# Swapping residues in a minibinder for a Fulvivirga protein

The target is a diphthamide synthase domain-containing protein from Fulvivirga, or possibly one domain of it.

Target sequence: MNKKKISISWSGGKDSAYALYQLLQSREYEIDSLHTVFDADLKRVGLHGVPEHLIEAQAQAIGFPLRKIYLSKDNSHDTYERTIREFCLKLKAQGIDHVMYGDIFLEDLKAYRDLQLGTVDMEGVYPIWKLNTRELMLNFINDGFKTCVCAANTTMFDKSQAGKTIDDNWLNHLPENVDPCGENGEFHTFVYDGPLFKQPVKFTLGDVVEKTYEYKKTEDDGTEVEMKSSFWFQDIR

Starting minibinder: MKKYIKILMKLALGVKRIGGVSILKLDEKSRLFVINLDGKDKYEIYYKNVKTKKFKKIEPKDQDKFLKKLVKEVKKRKQ

Every structure and outcome here is a computational prediction, with no laboratory measurement behind it.

## 1. Positions 19 and 46

The first design swaps the binder's glycine 19 to lysine and tyrosine 46 to aspartate. Gly19, in a loop, grazes the target's Tyr80, Glu81 and Tyr112, while Tyr46, on strand 4, rests against the target's Leu115 and Thr119.

The pair is predicted to be strongly deleterious, so the starting design remains the incumbent. No reliable binding arrangement emerges. A charge beside nonpolar Leu115 is a plausible cost, as is crowding at the loop.

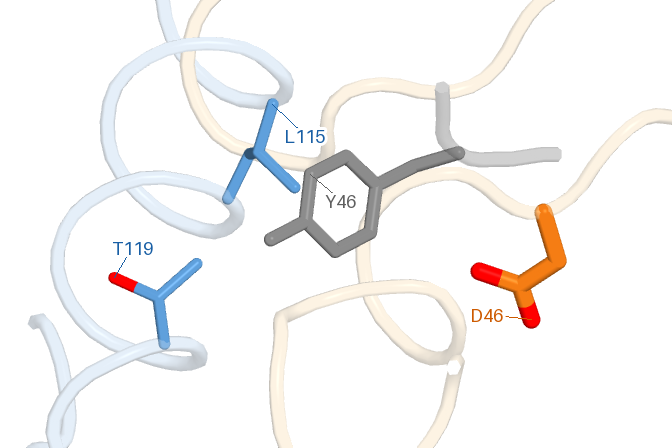
Tyrosine 46 to aspartate, overlaid on the earlier pose, with the old side chain gray, the new one orange and the target's Leu115 and Thr119 blue. Here and below, any dashes link polar atoms that lie close in one sampled model; the description keeps to bonds found in a majority of the models.

## 2. Positions 10 and 37

This design changes lysine 10 to aspartate in helix 1 and leucine 37 to asparagine in a loop. The old residues only brush the target's Asp221 and Asp78, respectively.

It underperforms the incumbent in silico and is dropped. Its placement is uncertain, but Asp10 might repel Asp221, and position 37 may prefer a nonpolar side chain.

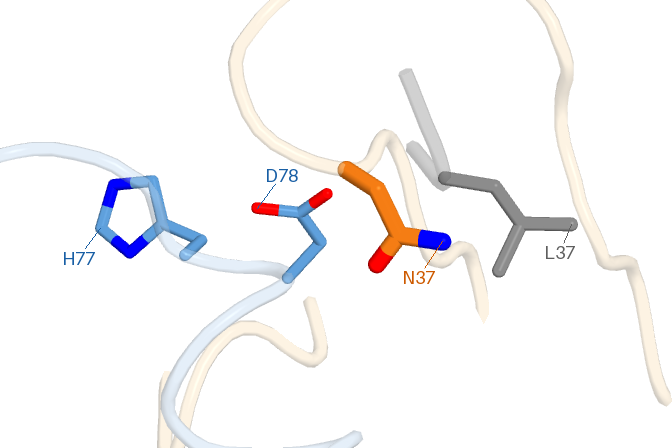
Leucine 37 to asparagine, overlaid on the earlier pose near the target's His77 and Asp78.

## 3. Positions 9 and 19

The swaps are methionine 9 to tyrosine and glycine 19 to leucine. Met9, in helix 1, skims the target's Gly222, and Gly19 lies near the target's Tyr80, Glu81 and Tyr112.

Together they are predicted to destabilize the complex, and neither is kept. With no dependable pose, one can only suspect that the loop lacks room for leucine or needs glycine's flexible backbone.

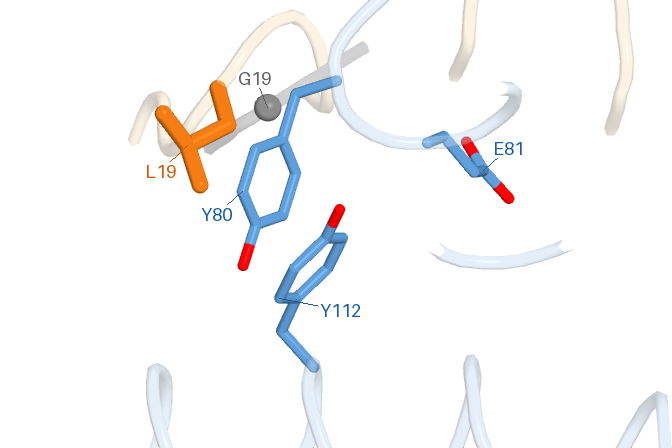
Glycine 19 to leucine, with the target's Tyr80, Glu81 and Tyr112.

## 4. Positions 13 and 20

Next come leucine 13 to asparagine and glycine 20 to leucine. Leu13, on strand 1, lightly touches the target's Asp220, and the loop residue Gly20 makes a backbone hydrogen bond to the target's Glu81.

The design underperforms in silico, leaving the incumbent in place. Its contacts cannot be assigned. Glycine adopts backbone angles that leucine tolerates poorly, so the loop may lose the shape that hydrogen bond requires.

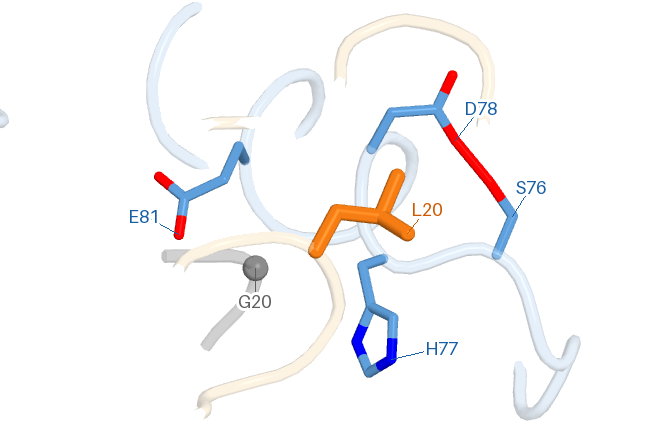
Glycine 20 to leucine, overlaid on the earlier pose near the target's Ser76, His77, Asp78 and Glu81.

## 5. Positions 13 and 46

Here leucine 13 to glutamine accompanies tyrosine 46 to valine. Leu13 just reaches the target's Asp220, whereas Tyr46 lies against the target's Leu115 and Thr119.

The combination is predicted to be deleterious and is set aside, without a trustworthy pose. Valine is nonpolar but may be too short to replace the ring, a shortcoming it would share with aspartate in design 1.

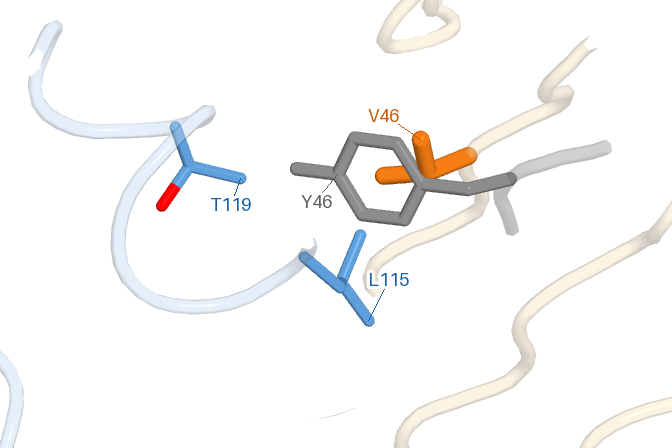
Tyrosine 46 to valine, with the target's Leu115 and Thr119.

## 6. Positions 35 and 55

This design swaps isoleucine 35 to methionine on strand 3 and phenylalanine 55 to tyrosine on strand 5. Ile35 grazes the target's Glu81, and Phe55 sits against the target's Asp114 and Leu115.

The swaps are predicted to destabilize the complex, so the incumbent stays. The binder's position is unresolved. Tyrosine's hydroxyl may be awkward to bury, or flexible methionine may support the strand less well than isoleucine.

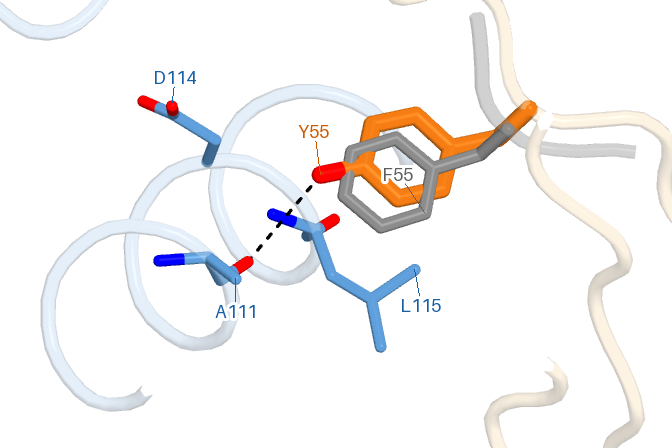
Phenylalanine 55 to tyrosine, with the target's Ala111, Asp114 and Leu115.

## 7. Positions 17 and 44

The changes are arginine 17 to lysine on strand 1 and glutamate 44 to leucine on strand 4. Arg17 has no consistent partner on the target, while Glu44 forms a salt bridge with the target's Arg85.

In silico, the design underperforms and is discarded. It cannot be placed reliably, but leucine is unable to form a salt bridge, which could account for the decline.

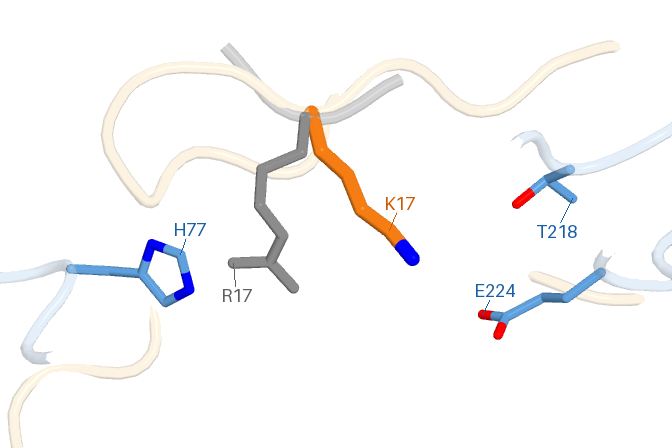
Arginine 17 to lysine, overlaid on the earlier pose near the target's His77, Thr218 and Glu224.

## 8. Positions 13 and 38

This design pairs leucine 13 to lysine with aspartate 38 to histidine. Leu13 brushes the target's Asp220, and Asp38, in a loop, makes no lasting contact.

The pair is predicted to be deleterious and is not retained. No clear pose results, and the old contacts do not explain why. All three polar replacements of Leu13 fare poorly, though each comes with a second swap.

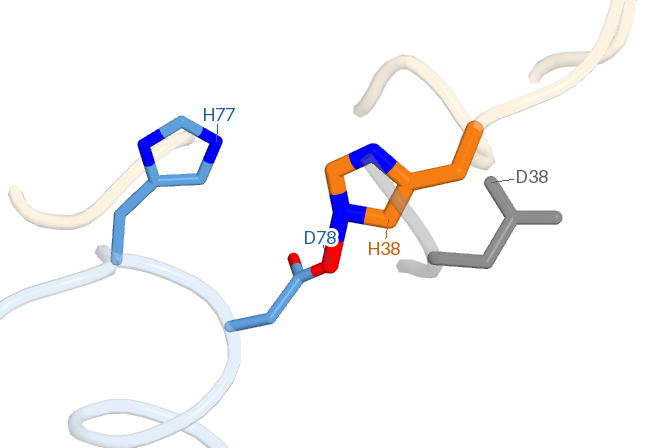
Aspartate 38 to histidine, with the target's His77 and Asp78.

## 9. Positions 18 and 36

The swaps are isoleucine 18 to tyrosine on strand 1 and asparagine 36 to glutamine on strand 3. Ile18 nestles against the target's Asp108, Leu109 and Tyr112, while Asn36 has no regular partner.

The design outperforms the incumbent in silico and replaces it. Tyr18 meets the same three residues, and Gln36 grazes the target's Asp78. The binder's Ile35 now settles against the target's Glu81, although the binder's Asp38 comes near the like-charged Asp78. The larger ring may cover the target's helix more fully, but neither swap is tested alone.

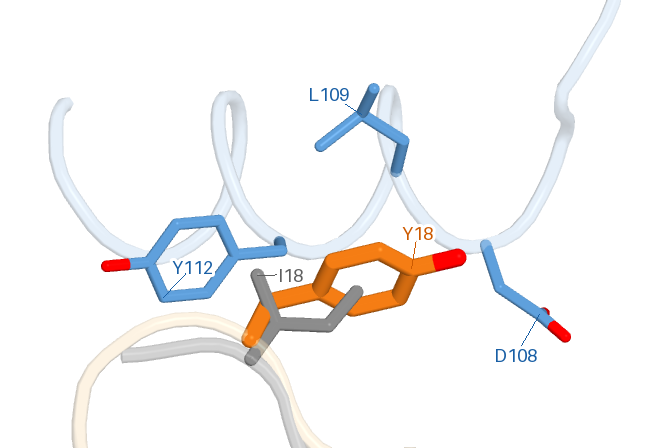
Isoleucine 18 to tyrosine, with the target's Asp108, Leu109 and Tyr112.

## 10. Positions 17 and 18

Two neighbors change: arginine 17 to tyrosine and tyrosine 18 to glutamate. Arg17 still lacks a steady contact, and Tyr18 lies on the target's Asp108, Leu109 and Tyr112.

This is predicted to destabilize the complex greatly, so design 9 remains the incumbent. No credible pose is found. Glutamate would remove the ring and put a negative charge beside Asp108, a likely double penalty.

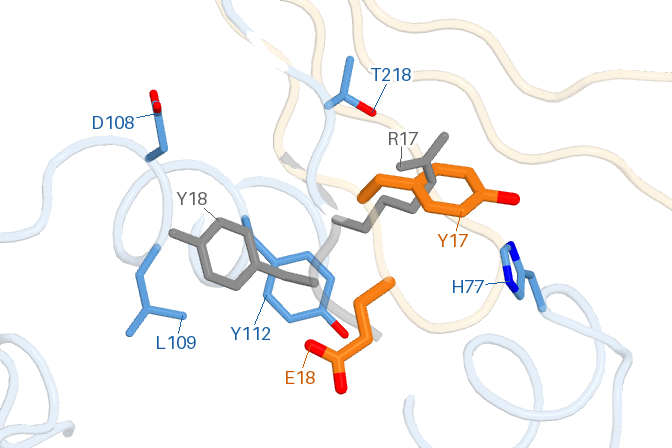
Tyrosine 18 to glutamate and arginine 17 to tyrosine, overlaid on the earlier pose near the target's His77, Asp108, Leu109, Tyr112 and Thr218.

## 11. Positions 23 and 33

This design swaps isoleucine 23 to asparagine on strand 2 and phenylalanine 33 to tyrosine on strand 3. Ile23 leans on the target's Asp108, and Phe33 on the target's Ala111 and Leu115.

It underperforms by a wide margin in silico and is dropped. Its geometry is uncertain, but both swaps add polar groups where nonpolar side chains meet the target, and burying these without hydrogen-bond partners may be costly.

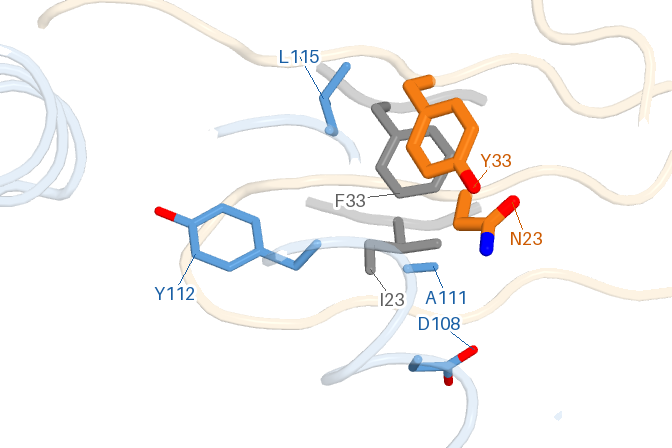
Phenylalanine 33 to tyrosine and isoleucine 23 to asparagine, with the target's Asp108, Ala111, Tyr112 and Leu115.

## 12. Positions 18 and 73

Here tyrosine 18 to isoleucine joins glutamate 73 to lysine. Tyr18 contacts the target's Asp108, Leu109 and Tyr112, while Glu73, in helix 2, has no stable contact with the target.

The pair is predicted to be deleterious, and the incumbent holds. Ile18 keeps the same partners, and Lys73 gains none. Because Gln36 is still present, this points to Tyr18 as the useful part of design 9, though an indirect effect of Lys73 remains possible.

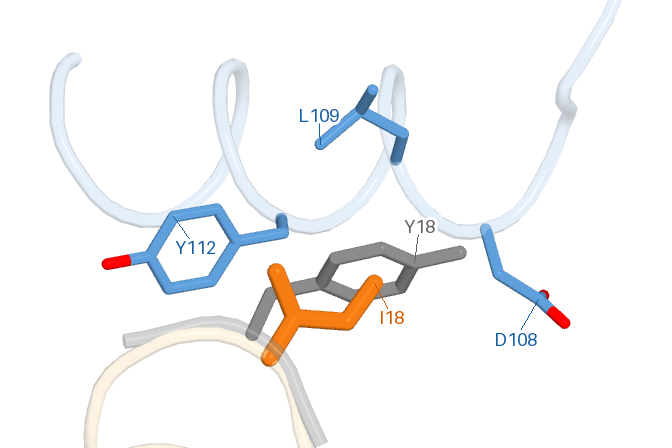
Tyrosine 18 to isoleucine, with the target's Asp108, Leu109 and Tyr112.

## 13. Positions 19 and 33

The swaps are glycine 19 to valine and phenylalanine 33 to serine. Gly19 skims the target's Tyr80, Glu81 and Tyr112, and Phe33 covers the target's Ala111 and Leu115.

The design is predicted to destabilize the complex severely and is set aside, with no reliable pose. Like design 11, it suggests that position 33 needs a wholly nonpolar side chain. Valine may also strain the loop, where every replacement of Gly19 accompanies a decline.

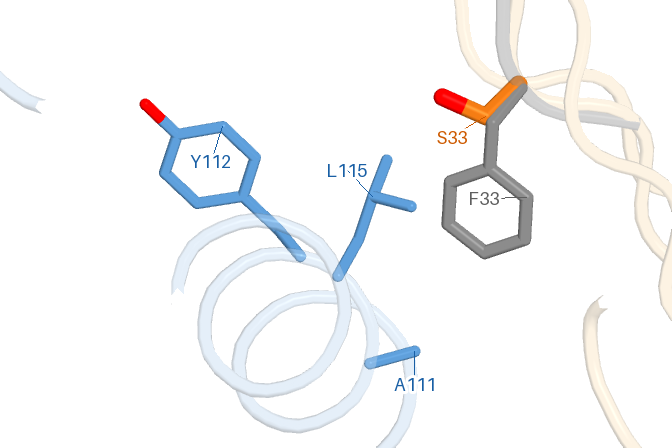
Phenylalanine 33 to serine, overlaid on the earlier pose near the target's Ala111, Tyr112 and Leu115.

## 14. Positions 37 and 64

This design changes leucine 37 to isoleucine and aspartate 64 to glutamate. In the incumbent, Leu37 rests on the target's Asp78, while Asp64, in helix 2, has no persistent target contact.

The pair is predicted to be beneficial, making this the new incumbent. Ile37 stays against Asp78, and Glu64 finds no partner. The binder's Gln36 gains a backbone-to-backbone hydrogen bond with Asp78, and its Ile35 reaches the target's His77, while its Lys16 loses packing against the target's Asp108. Isoleucine branches close to the backbone and may favor an extended shape suited to that bond, though Glu64 could also contribute.

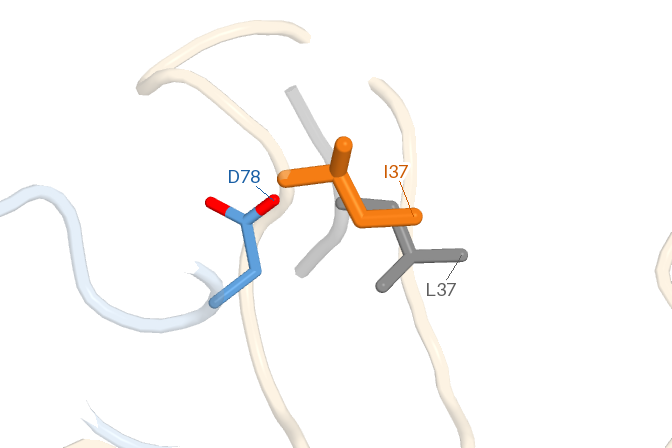
Leucine 37 to isoleucine, with the target's Asp78.

## 15. Positions 39 and 44

Next are glycine 39 to proline and glutamate 44 to aspartate. Gly39 sits in a loop without a steady target contact, and Glu44 pairs with the target's Arg85.

The design underperforms badly in silico, so design 14 stays. Its placement is unclear. Aspartate keeps the charge but may fall short of Arg85, and rigid proline may distort the loop.

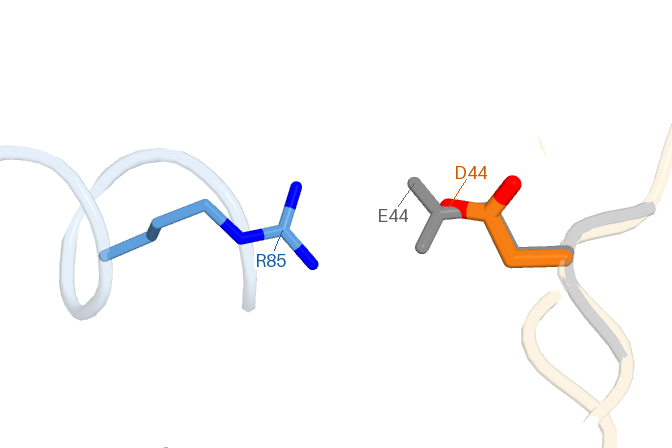
Glutamate 44 to aspartate, overlaid on the earlier pose near the target's Arg85.

## 16. Positions 21 and 48

The swaps are valine 21 to alanine on strand 2 and lysine 48 to arginine on strand 4. Val21 presses against the target's Glu81 and Tyr112, while Lys48 has no consistent partner.

They are predicted to stabilize the complex, and both are kept. Ala21 retains only Tyr112, and Arg48 reaches the target's Ala111. The binder's Phe33 gains Tyr112 and its Phe55 gains Ala111, while its Ile35 loses packing with the target's His77 and Asp78, and its Ile37 with Asp78. A smaller residue at 21 may let the sheet settle toward the target's helix, or Arg48 may draw it there.

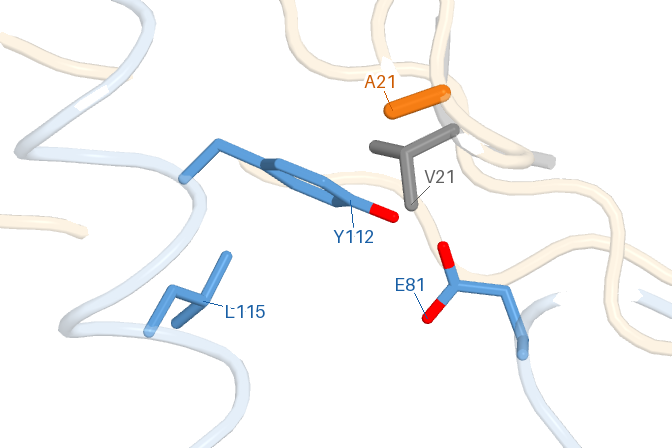
Valine 21 to alanine, with the target's Glu81, Tyr112 and Leu115.

## What the predictions favor

Design 16 is the best overall, far outperforming the start in silico with a confidently modelled interface. It carries Tyr18, Ala21, Gln36, Ile37, Arg48 and Glu64.

Final sequence: MKKYIKILMKLALGVKRYGGASILKLDEKSRLFVIQIDGKDKYEIYYRNVKTKKFKKIEPKDQEKFLKKLVKEVKKRKQ

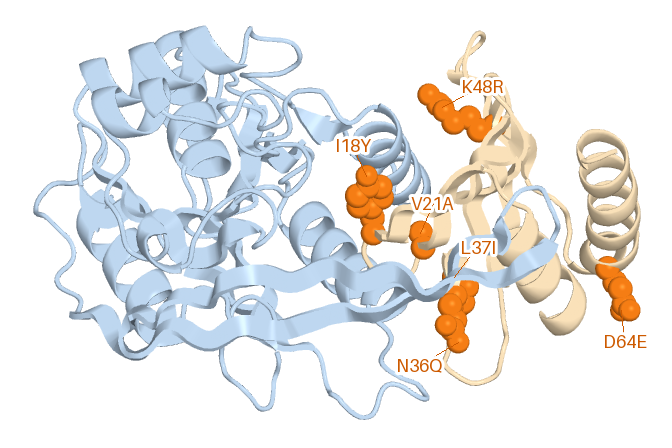
The final complex, with the target pale blue, the binder pale orange and the side chains that differ from the start as orange spheres.

The predictions favor a sheet that lays aromatic rings along the target's helix from Asp108 to Leu115: tyrosine at binder positions 18 and 46, and phenylalanine at 33 and 55. The binder's small Ala21, nonpolar Ile23 and long Arg48 fill in around them, while its positively charged Lys16 and Arg31 form salt bridges with Asp108.

Beside this patch, they favor glycine at binder positions 19 and 20, with Gly20's backbone hydrogen-bonding to the target's Glu81 and Tyr112. Isoleucine appears to suit position 35, against Glu81, and position 37, whose backbone bonds to the target's Thr79. Glutamate seems worth keeping at 44, although its salt bridge is not among the final contacts.

Since all swaps come in pairs, each preference is an inference. With that caution, the predictions argue against acidic residues at 18 or 46, a short side chain at 46, added polar groups at 23, 33 or 55, and bulk in place of the glycines at 19 and 20.